# Side-chain requirements of a minibinder against a cupin domain

A surface that mixes hydrophobic side chains, charged groups and exposed backbone poses a problem of balance. A binder must cover the nonpolar patches while leaving each polar group either a partner or access to water. The site considered here, formed by strands and loops of a cupin type-2 domain-containing protein from Rhodobacterales, was such a surface. All complexes were computational models, and all binding outcomes were predicted from them rather than measured.

Target sequence: MPKFTPETARTEQNTDGPCGAYEALLFSDSGGLTQFGAFVEILPPGSCSSIRHWHATEDEMIYVLAGEVTVHEGAARYTLSPGEAATFPAGVAEGHYLENAGGAPVRYLVIGTRGMADVVTYPDHDRIVRLTRDPETQDIVSREITTFDGTPAGSPYDPE

Starting minibinder of 82 residues: RRLRFAIEDSGDEEILEVTVEYVKFKGKKYAIIVPFNPDDPLVIFLIVLVVNGKEKLSEEEAVEAVERYFAEKGISLRLLSA

Predicted starting complex, target first:
Amino acid sequence: MPKFTPETARTEQNTDGPCGAYEALLFSDSGGLTQFGAFVEILPPGSCSSIRHWHATEDEMIYVLAGEVTVHEGAARYTLSPGEAATFPAGVAEGHYLENAGGAPVRYLVIGTRGMADVVTYPDHDRIVRLTRDPETQDIVSREITTFDGTPAGSPYDPE
Amino acid sequence: RRLRFAIEDSGDEEILEVTVEYVKFKGKKYAIIVPFNPDDPLVIFLIVLVVNGKEKLSEEEAVEAVERYFAEKGISLRLLSA
């Protein structure tokens, strides 16, 4: 039976890192979905979803379930309330990330397509990530990270 | 609109679409050029160029960059009309 609840879904938590604390309810992974990812993310006040980035080939969207989230998209900054959404089409280089700038937790559904290859650009961190995935499992099978000048480099989330 | 190319050695059925986007970092401006085959998800490439003294590459400059990249790999491209 492919029913999942917050108590039965796989979860991911982090209390330490450059984006702050978060919790994720990994519904698509729990159900063995491979053609897209869908998970609920919960950000306490002060946390961000990620550092600023965009995808060459993957579409993303979010839909707010509870609380309020600030969307940073290029030079734009706007808020979403429950029932509102933001979309981030593949290949659009506005660069985006989410921030909980309020005083209460925010909860939103994240949906992203999962292609077998993508290029992810981190415009503020001098990083480009080229990745491929196994077509059957969607596990990342190669990951190459460079600076914009082409020098091999570490994760965009590491300070150096 | 994205640029599109046919790969000449594979017949006319293999198509590359190209995204071109820009980032400014520490006083340099870069064009991030990603050719990919929308019908073969494992076919993706990356070309990064410094853009001097202007906001973006002209269409002609972007086409030349893509053609040069693939010519260095022994691959001829044909630009498809918009």
């Amino acid at each position: 039976m492919p029913k999942f609840t917050p108590e039965t879904a796989r979860t991911e938590q982090n209390t330490d890192g450059p984006c702050g604390a978060y919790e994720a309810l990994l519904f698509s992974d729990s159900g063995g979905l491979t053609q897209f990812g869908a998970f609920v993310e919960i950000l306490p006040p002060g946390s961000c979803s990620s550092i600023r980035h965009w995808h060459a080939t993957e579409d993303e969207m979010i839909y707010v379930l509870a609380g309020e989230v600030t969307v940073h998209e290029g030079a734009a900054r706007y808020t979403l309330s429950p029932g509102e959404a933001a979309t981030f089409p593949a290949g659009v280089a506005e660069g985006h990330y989410l921030e909980n700038a309020g005083g209460a937790p925010v909860r939103y559904l994240v949906i992203g397509t999962r292609g077998m290859a993508d290029v992810v650009t981190y415009p503020d961190h001098d990083r480009i990530v080229r990745l491929t995935r196994d077509p059957e499992t969607q596990d990342i099978v190669s990951r190459e990270i460079t600076t914009f000048d082409g020098t091999p480099a570490g994760s965009p989330y590491d300070p150096e | 609109r994205r640029l599109r190319f046919a790969i000449e050695d594979s017949g006319d059925e293999e198509i590359l679409e190209v995204t071109v986007e820009y980032v400014k970092f520490k006083g340099k401006k870069y064009a991030i050029i990603v050719p990919f085959n929308p019908d073969d998800p494992l076919v993706i490439f990356l070309i990064v160029l410094v853009v001097n003294g202007k906001e973006k590459l002209s269409e002609e400059e972007a086409v030349e960059a893509v053609e040069r990249y693939f010519a260095e790999k022994g691959i001829s491209l044909r630009l498809l009309s918009a």

In the starting model, the binder's second and third strands and the loop after them supplied most of the interface, while Arg2 reached the target from the first strand. Each step mutated the parent sequence, meaning the best design up to that point, and was judged against it.

## Step 1: L46V

If tested, L46V was predicted to come out ahead of the starting design. In the binder's loop, Leu46 had rested against target Ile128, whereas Val46 also met Val119 and Arg130. Backbone hydrogen bonds from binder Pro41 to target Ala117 and from binder Ile44 to target Arg130 were lost. The compact, β-branched valine probably fitted these target strands well enough to compensate, and the mutation was carried forward.

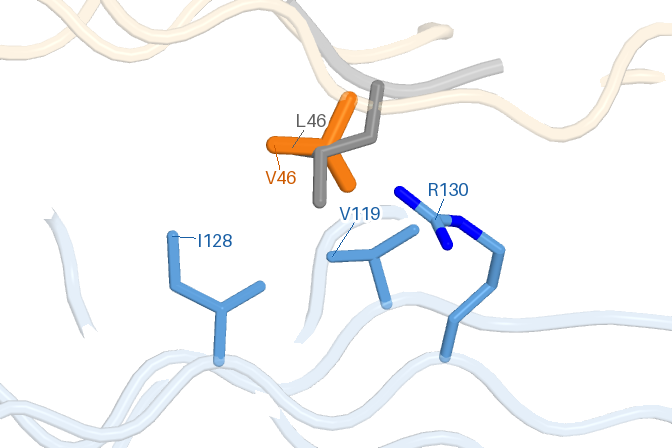
Binder mutation L46V beside target Val119, Ile128 and Arg130, with the old side chain in gray, the new one in orange and target residues in blue. In every panel, a dashed line is a polar contact in that particular model; the text follows the consensus of the predictions, so the two can differ.

## Step 2: P41A

With P41A, the binder was expected to bind far less tightly. Its loop residue Pro41 had lain against target Met116, and the alanine variant could not be placed reliably on the target. Proline restricts backbone rotation, so it may have held the loop in a useful shape as well as offering nonpolar surface. Pro41 was retained.

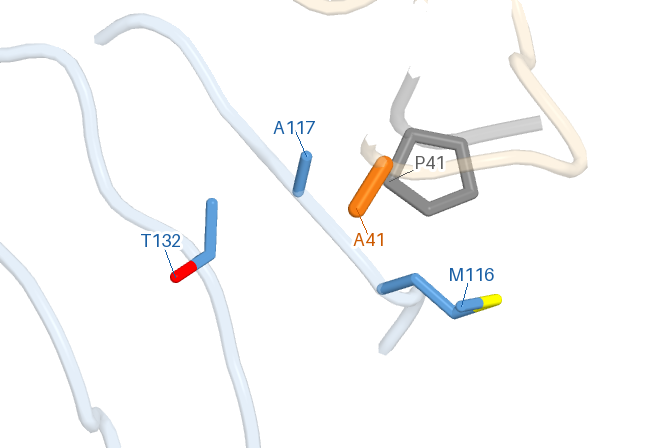
Binder mutation P41A with target Met116, Ala117 and Thr132.

## Step 3: I32G, P35I and F45I

The variant combining I32G, P35I and F45I showed greatly reduced predicted binding, and its orientation on the target was uncertain. In the binder's third strand, Ile32 had contacted target Ile128 and Phe148, while Pro35 only grazed Ala56 and Thr57. Binder Phe45, in the loop, had been marginal to target Val119 and Arg130. Glycine would remove a hydrophobic contact and could loosen the strand, but its effect was not isolated. All three mutations were discarded.

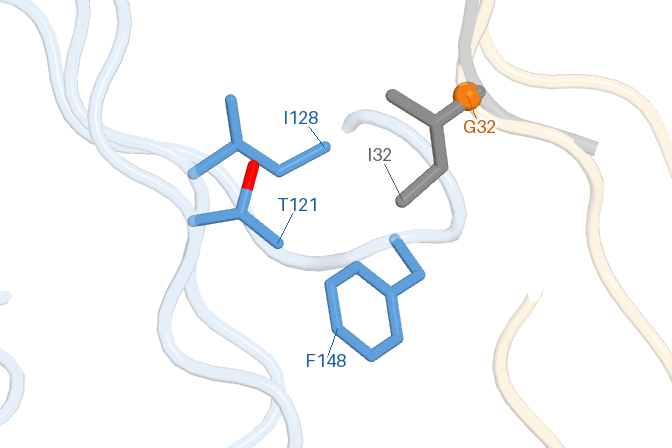
Binder mutation I32G, laid onto the earlier design's pose, with target Thr121, Ile128 and Phe148.

## Step 4: E21N

When E21N was tried, binding rose according to the model. Glu21, in the binder's second strand, had touched target Trp54 and Ala93, and the shorter Asn21 kept only Ala93. Added contact therefore did not explain the gain. A neutral amide may have been easier to shield from water than a carboxylate beside these nonpolar residues. Asn21 joined Val46 in the parent sequence.

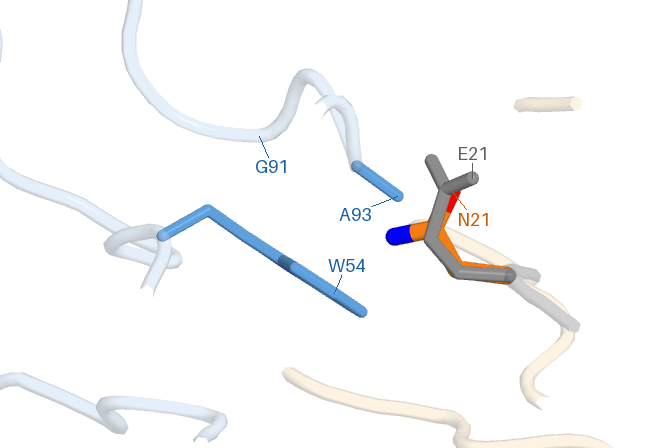
Binder mutation E21N with target Trp54, Gly91 and Ala93.

## Step 5: F36W

Relative to the parent sequence, F36W seemed to disfavor complex formation in the model. Phe36, in the binder's third strand, had only skimmed target Ala56, Thr57, Ala90 and Gly91, while the larger indole settled against the last two. Target Trp54 also exchanged its contact with binder Val23 for one with Asn21. Bulk against this target loop may have shifted the neighboring strand unfavorably, and the variant was set aside.

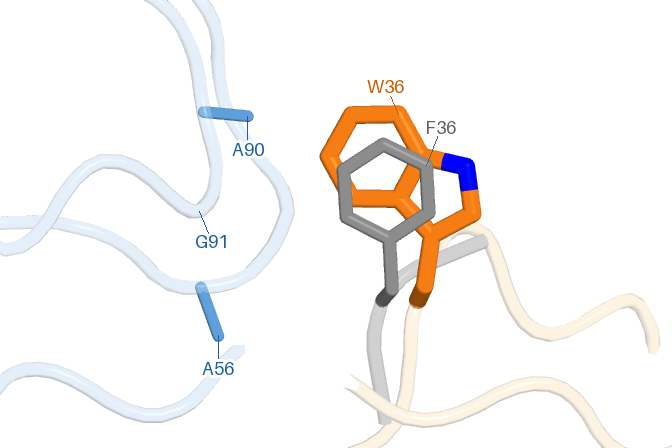
Binder mutation F36W with target Ala56, Ala90 and Gly91.

## Step 6: V48A

V48A was predicted to fall behind the parent sequence if tested. Val48, in the binder's fourth strand, had made glancing contact with target Ile128 and Phe148, and alanine brushed only the latter. Binder Ile32 also lost its contact with Phe148, suggesting that the valine supported the hydrophobic patch from its edge. Val48 was kept.

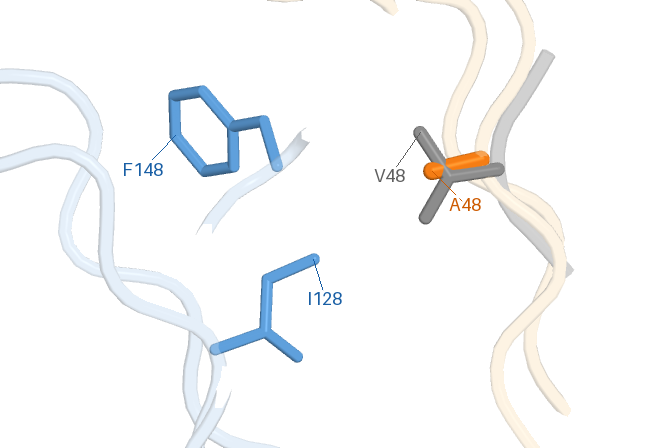
Binder mutation V48A with target Ile128 and Phe148.

## Step 7: N21F, I32V and I44A

With N21F, I32V and I44A together, the binder was expected to bind much less tightly, and no dependable complex emerged. Binder Asn21 had met target Ala93, Ile32 had covered target Ile128 and Phe148, and the loop residue Ile44 had lain along target Ala117, Asp118 and Val119. Trimming both isoleucines while adding a ring at position 21 plausibly spoiled the match between the surfaces, though no single mutation could be blamed. The parent sequence stood.

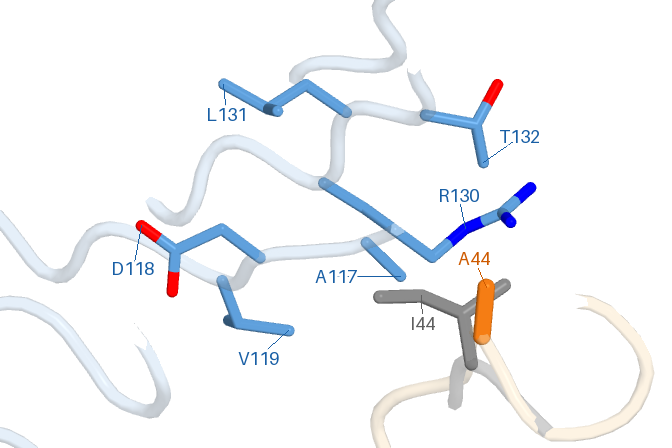
Binder mutation I44A with target Ala117, Asp118, Val119, Arg130, Leu131 and Thr132.

## Step 8: F25L

The F25L variant showed sharply reduced binding in the prediction. From the binder's second strand, Phe25 had spanned target Asp124, His125, Asp126 and Phe148, but leucine reached only Asp126 and Phe148. Target Trp54 lost binder Val23, and new contacts from binder Asn21, Val34 and Val48 did not compensate. A broad, flat ring apparently covered this polar stretch in a way that a branched aliphatic group could not. Phe25 stayed.

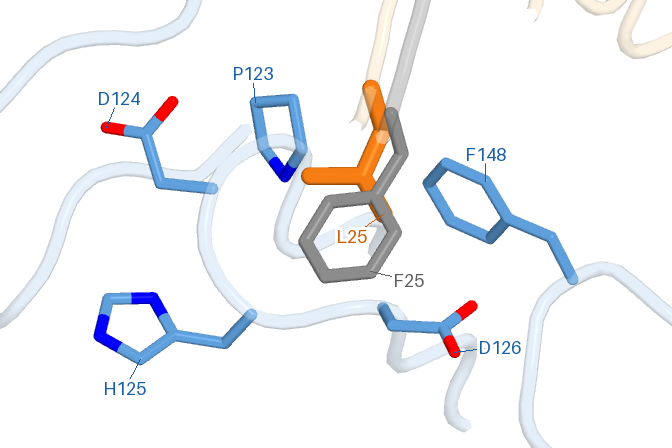
Binder mutation F25L with target Pro123, Asp124, His125, Asp126 and Phe148.

## Step 9: F36W, L42S and E59L

When F36W, L42S and E59L were tried together, modeled binding rose. Binder Trp36 now lay against target Thr57, which Phe36 had only skimmed. Neither position 42 in the binder's loop nor position 59 in its first helix held a steady target contact before or after mutation. Elsewhere, binder Arg2 and Asn21 gained hydrogen bonds to the backbone of target Ala90 and Gly91, respectively, and binder Ile44 regained its backbone hydrogen bond to target Arg130. Binder Ile32 lost contact with target Phe148.

Because F36W alone had been unfavorable in the same parent sequence, one or both accompanying mutations evidently mattered, perhaps by adjusting the binder's own conformation. Their separate contributions were unresolved, and all three were carried forward.

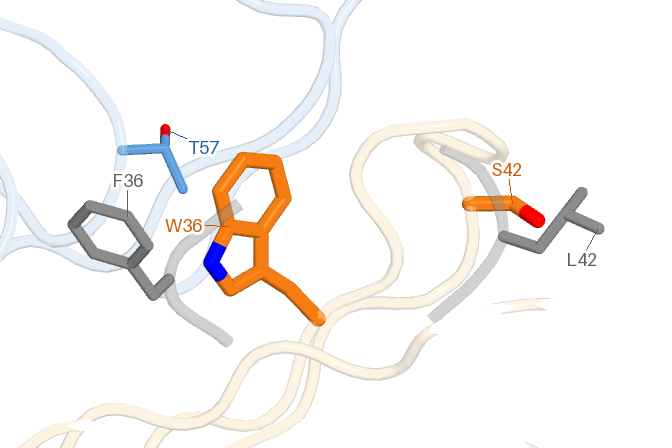
Binder mutations F36W and L42S with target Thr57, the old binder laid onto the new pose.

## Step 10: T19V

Compared with the new parent sequence, T19V seemed to leave predicted complex formation unaffected. Thr19, in the binder's second strand, had scarcely reached target Gly91. Valine made firmer contact there, and binder Asn21 gained contact with target Trp54. Replacing the hydroxyl with a methyl thus added packing without evident benefit, and the mutation was not adopted.

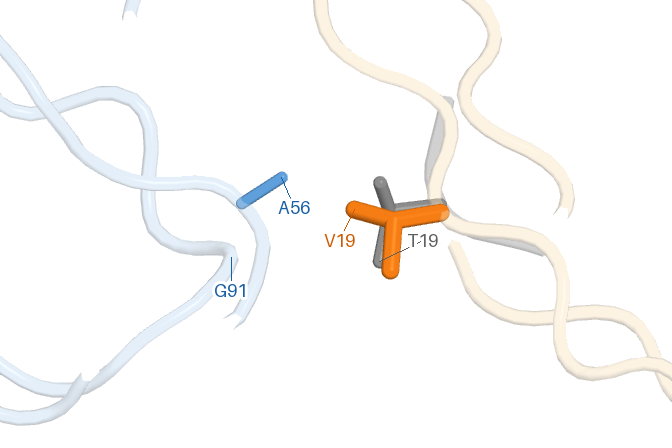
Binder mutation T19V with target Ala56 and Gly91.

## Step 11: T19S

If tested, T19S was expected to come out about level with the parent sequence. Serine kept the hydroxyl but lacked the methyl, and the faint contact with target Gly91 disappeared. The similar results for threonine, valine and serine suggested that binder position 19 was peripheral. Thr19 remained.

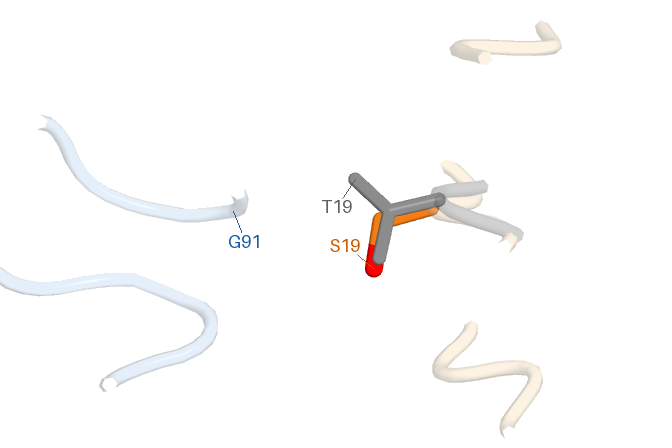
Binder mutation T19S with target Gly91.

## Step 12: N21F

With N21F alone, the binder was expected to bind less tightly. Binder Asn21 had touched target Ala93 and hydrogen-bonded to the Gly91 backbone. Phenylalanine spread over target Trp54, Ala56, Gly91 and Ala93 but could not form that bond. Binder Arg2 also lost its bond to target Ala90, and binder Val34 its contact with Ala56. Since asparagine outperformed both glutamate and phenylalanine, the position appeared to suit a small, neutral, polar group. Asn21 was retained.

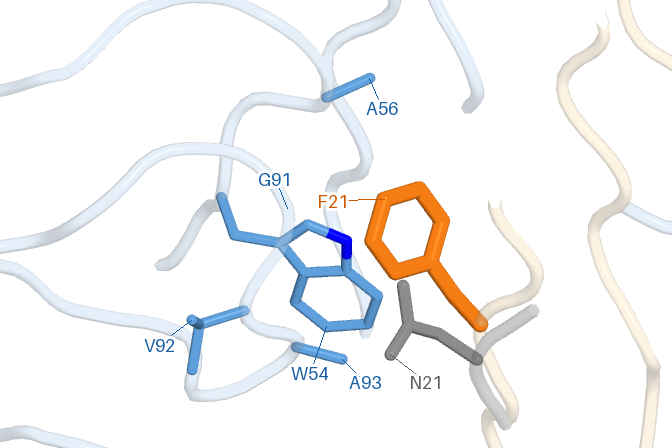
Binder mutation N21F with target Trp54, Ala56, Gly91, Val92 and Ala93.

## Step 13: F45I

The F45I variant showed essentially unchanged predicted binding. In the binder's loop, Phe45 had brushed target Val119 and Arg130, and isoleucine brushed only Arg130, while binder Tyr30 gained packing against target Asp149. The ring seemed dispensable, which pointed toward I32G or P35I as the source of the loss in step 3, although the parent sequence had since changed. The mutation was not carried forward.

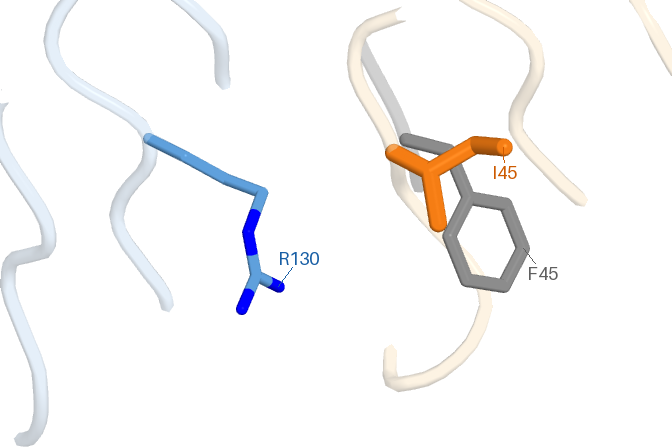
Binder mutation F45I with target Arg130.

## Step 14: R2A

When R2A was tried, computed binding dropped. From the binder's first strand, Arg2 had hydrogen-bonded to the backbone of target Ala90, whereas alanine made no lasting contact. No other contact changed, so the likeliest cause was the loss of a donor long enough to reach that loop. Arg2 was kept.

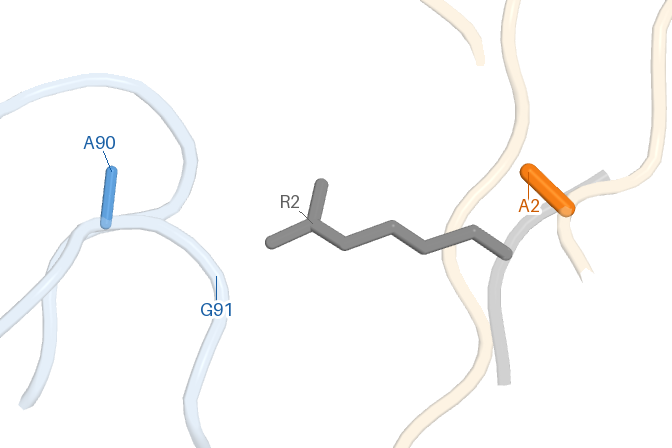
Binder mutation R2A with target Ala90 and Gly91.

## Step 15: V23W

Relative to the parent sequence, V23W was predicted to disfavor complex formation. Val23, in the binder's second strand, had sat against target Pro123 and Phe148, and tryptophan added Trp54 and Thr121. However, binder Arg2 lost its bond to target Ala90, and target Asp149 lost both its salt bridge with binder Lys28 and its hydrogen bond with binder Tyr30. The indole may have acted as a wedge that separated these polar partners. Val23 stayed.

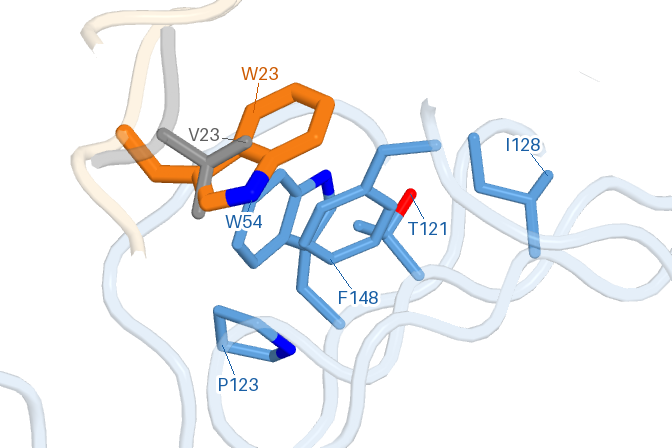
Binder mutation V23W with target Trp54, Thr121, Pro123, Ile128 and Phe148.

## Step 16: Y30K

If tested, Y30K was predicted to finish far behind the parent sequence. Tyr30, in the binder's third strand, had both packed against target Phe148 and hydrogen-bonded to Asp149. Lysine formed a salt bridge with Asp149, but the existing bridge from binder Lys28 disappeared, as did the contact between binder Val46 and target Arg130. The mutation apparently sacrificed aromatic packing merely to exchange one ion pair for another, and it was rejected.

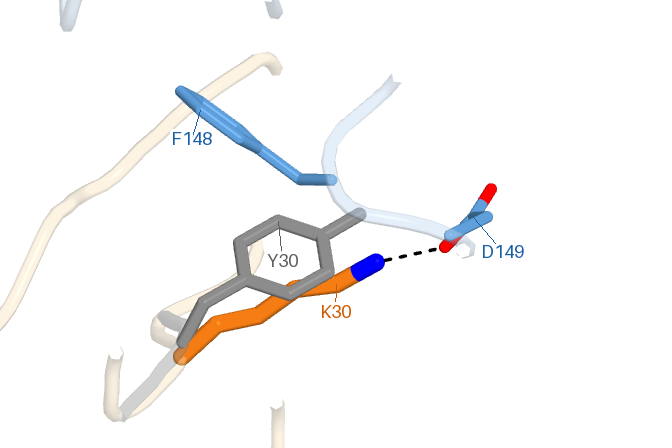
Binder mutation Y30K with target Phe148 and Asp149.

## The design carrying E21N, F36W, L42S, L46V and E59L

The best design overall arose in step 9. It was predicted to bind far better than the starting design, and its interface was modeled with confidence.

Final sequence: RRLRFAIEDSGDEEILEVTVNYVKFKGKKYAIIVPWNPDDPSVIFVIVLVVNGKEKLSLEEAVEAVERYFAEKGISLRLLSA

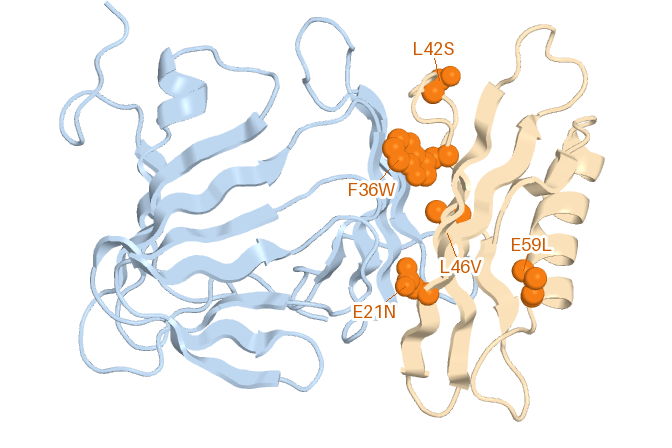
The whole final complex, with the target in pale blue, the binder in pale orange and side chains that differ from the start as orange spheres.

The predictions favored aromatic side chains around target Phe148: binder Phe25 to cover target Asp124 through Asp126, and binder Tyr30 to share target Asp149 with binder Lys28. Along target Met116 through Val119 and Ile128, they favored a rigid proline at binder position 41 and a compact valine at 46, supported by Val48. Binder Ile32, Val34 and Ile44 completed this aliphatic surface, although none was mutated alone. At the backbone of target Ala90 and Gly91, they favored hydrogen-bonding side chains, a long arginine at binder position 2 and a short asparagine at 21.

Binder positions 19 and 45 tolerated the substitutions tried, and Trp36 was favored only alongside Ser42 and Leu59. The predictions argued against removing the rings at binder positions 25, 30 and 41, shortening Val48, or placing large aromatics at 21 and 23, where wider contact came at the expense of hydrogen bonds.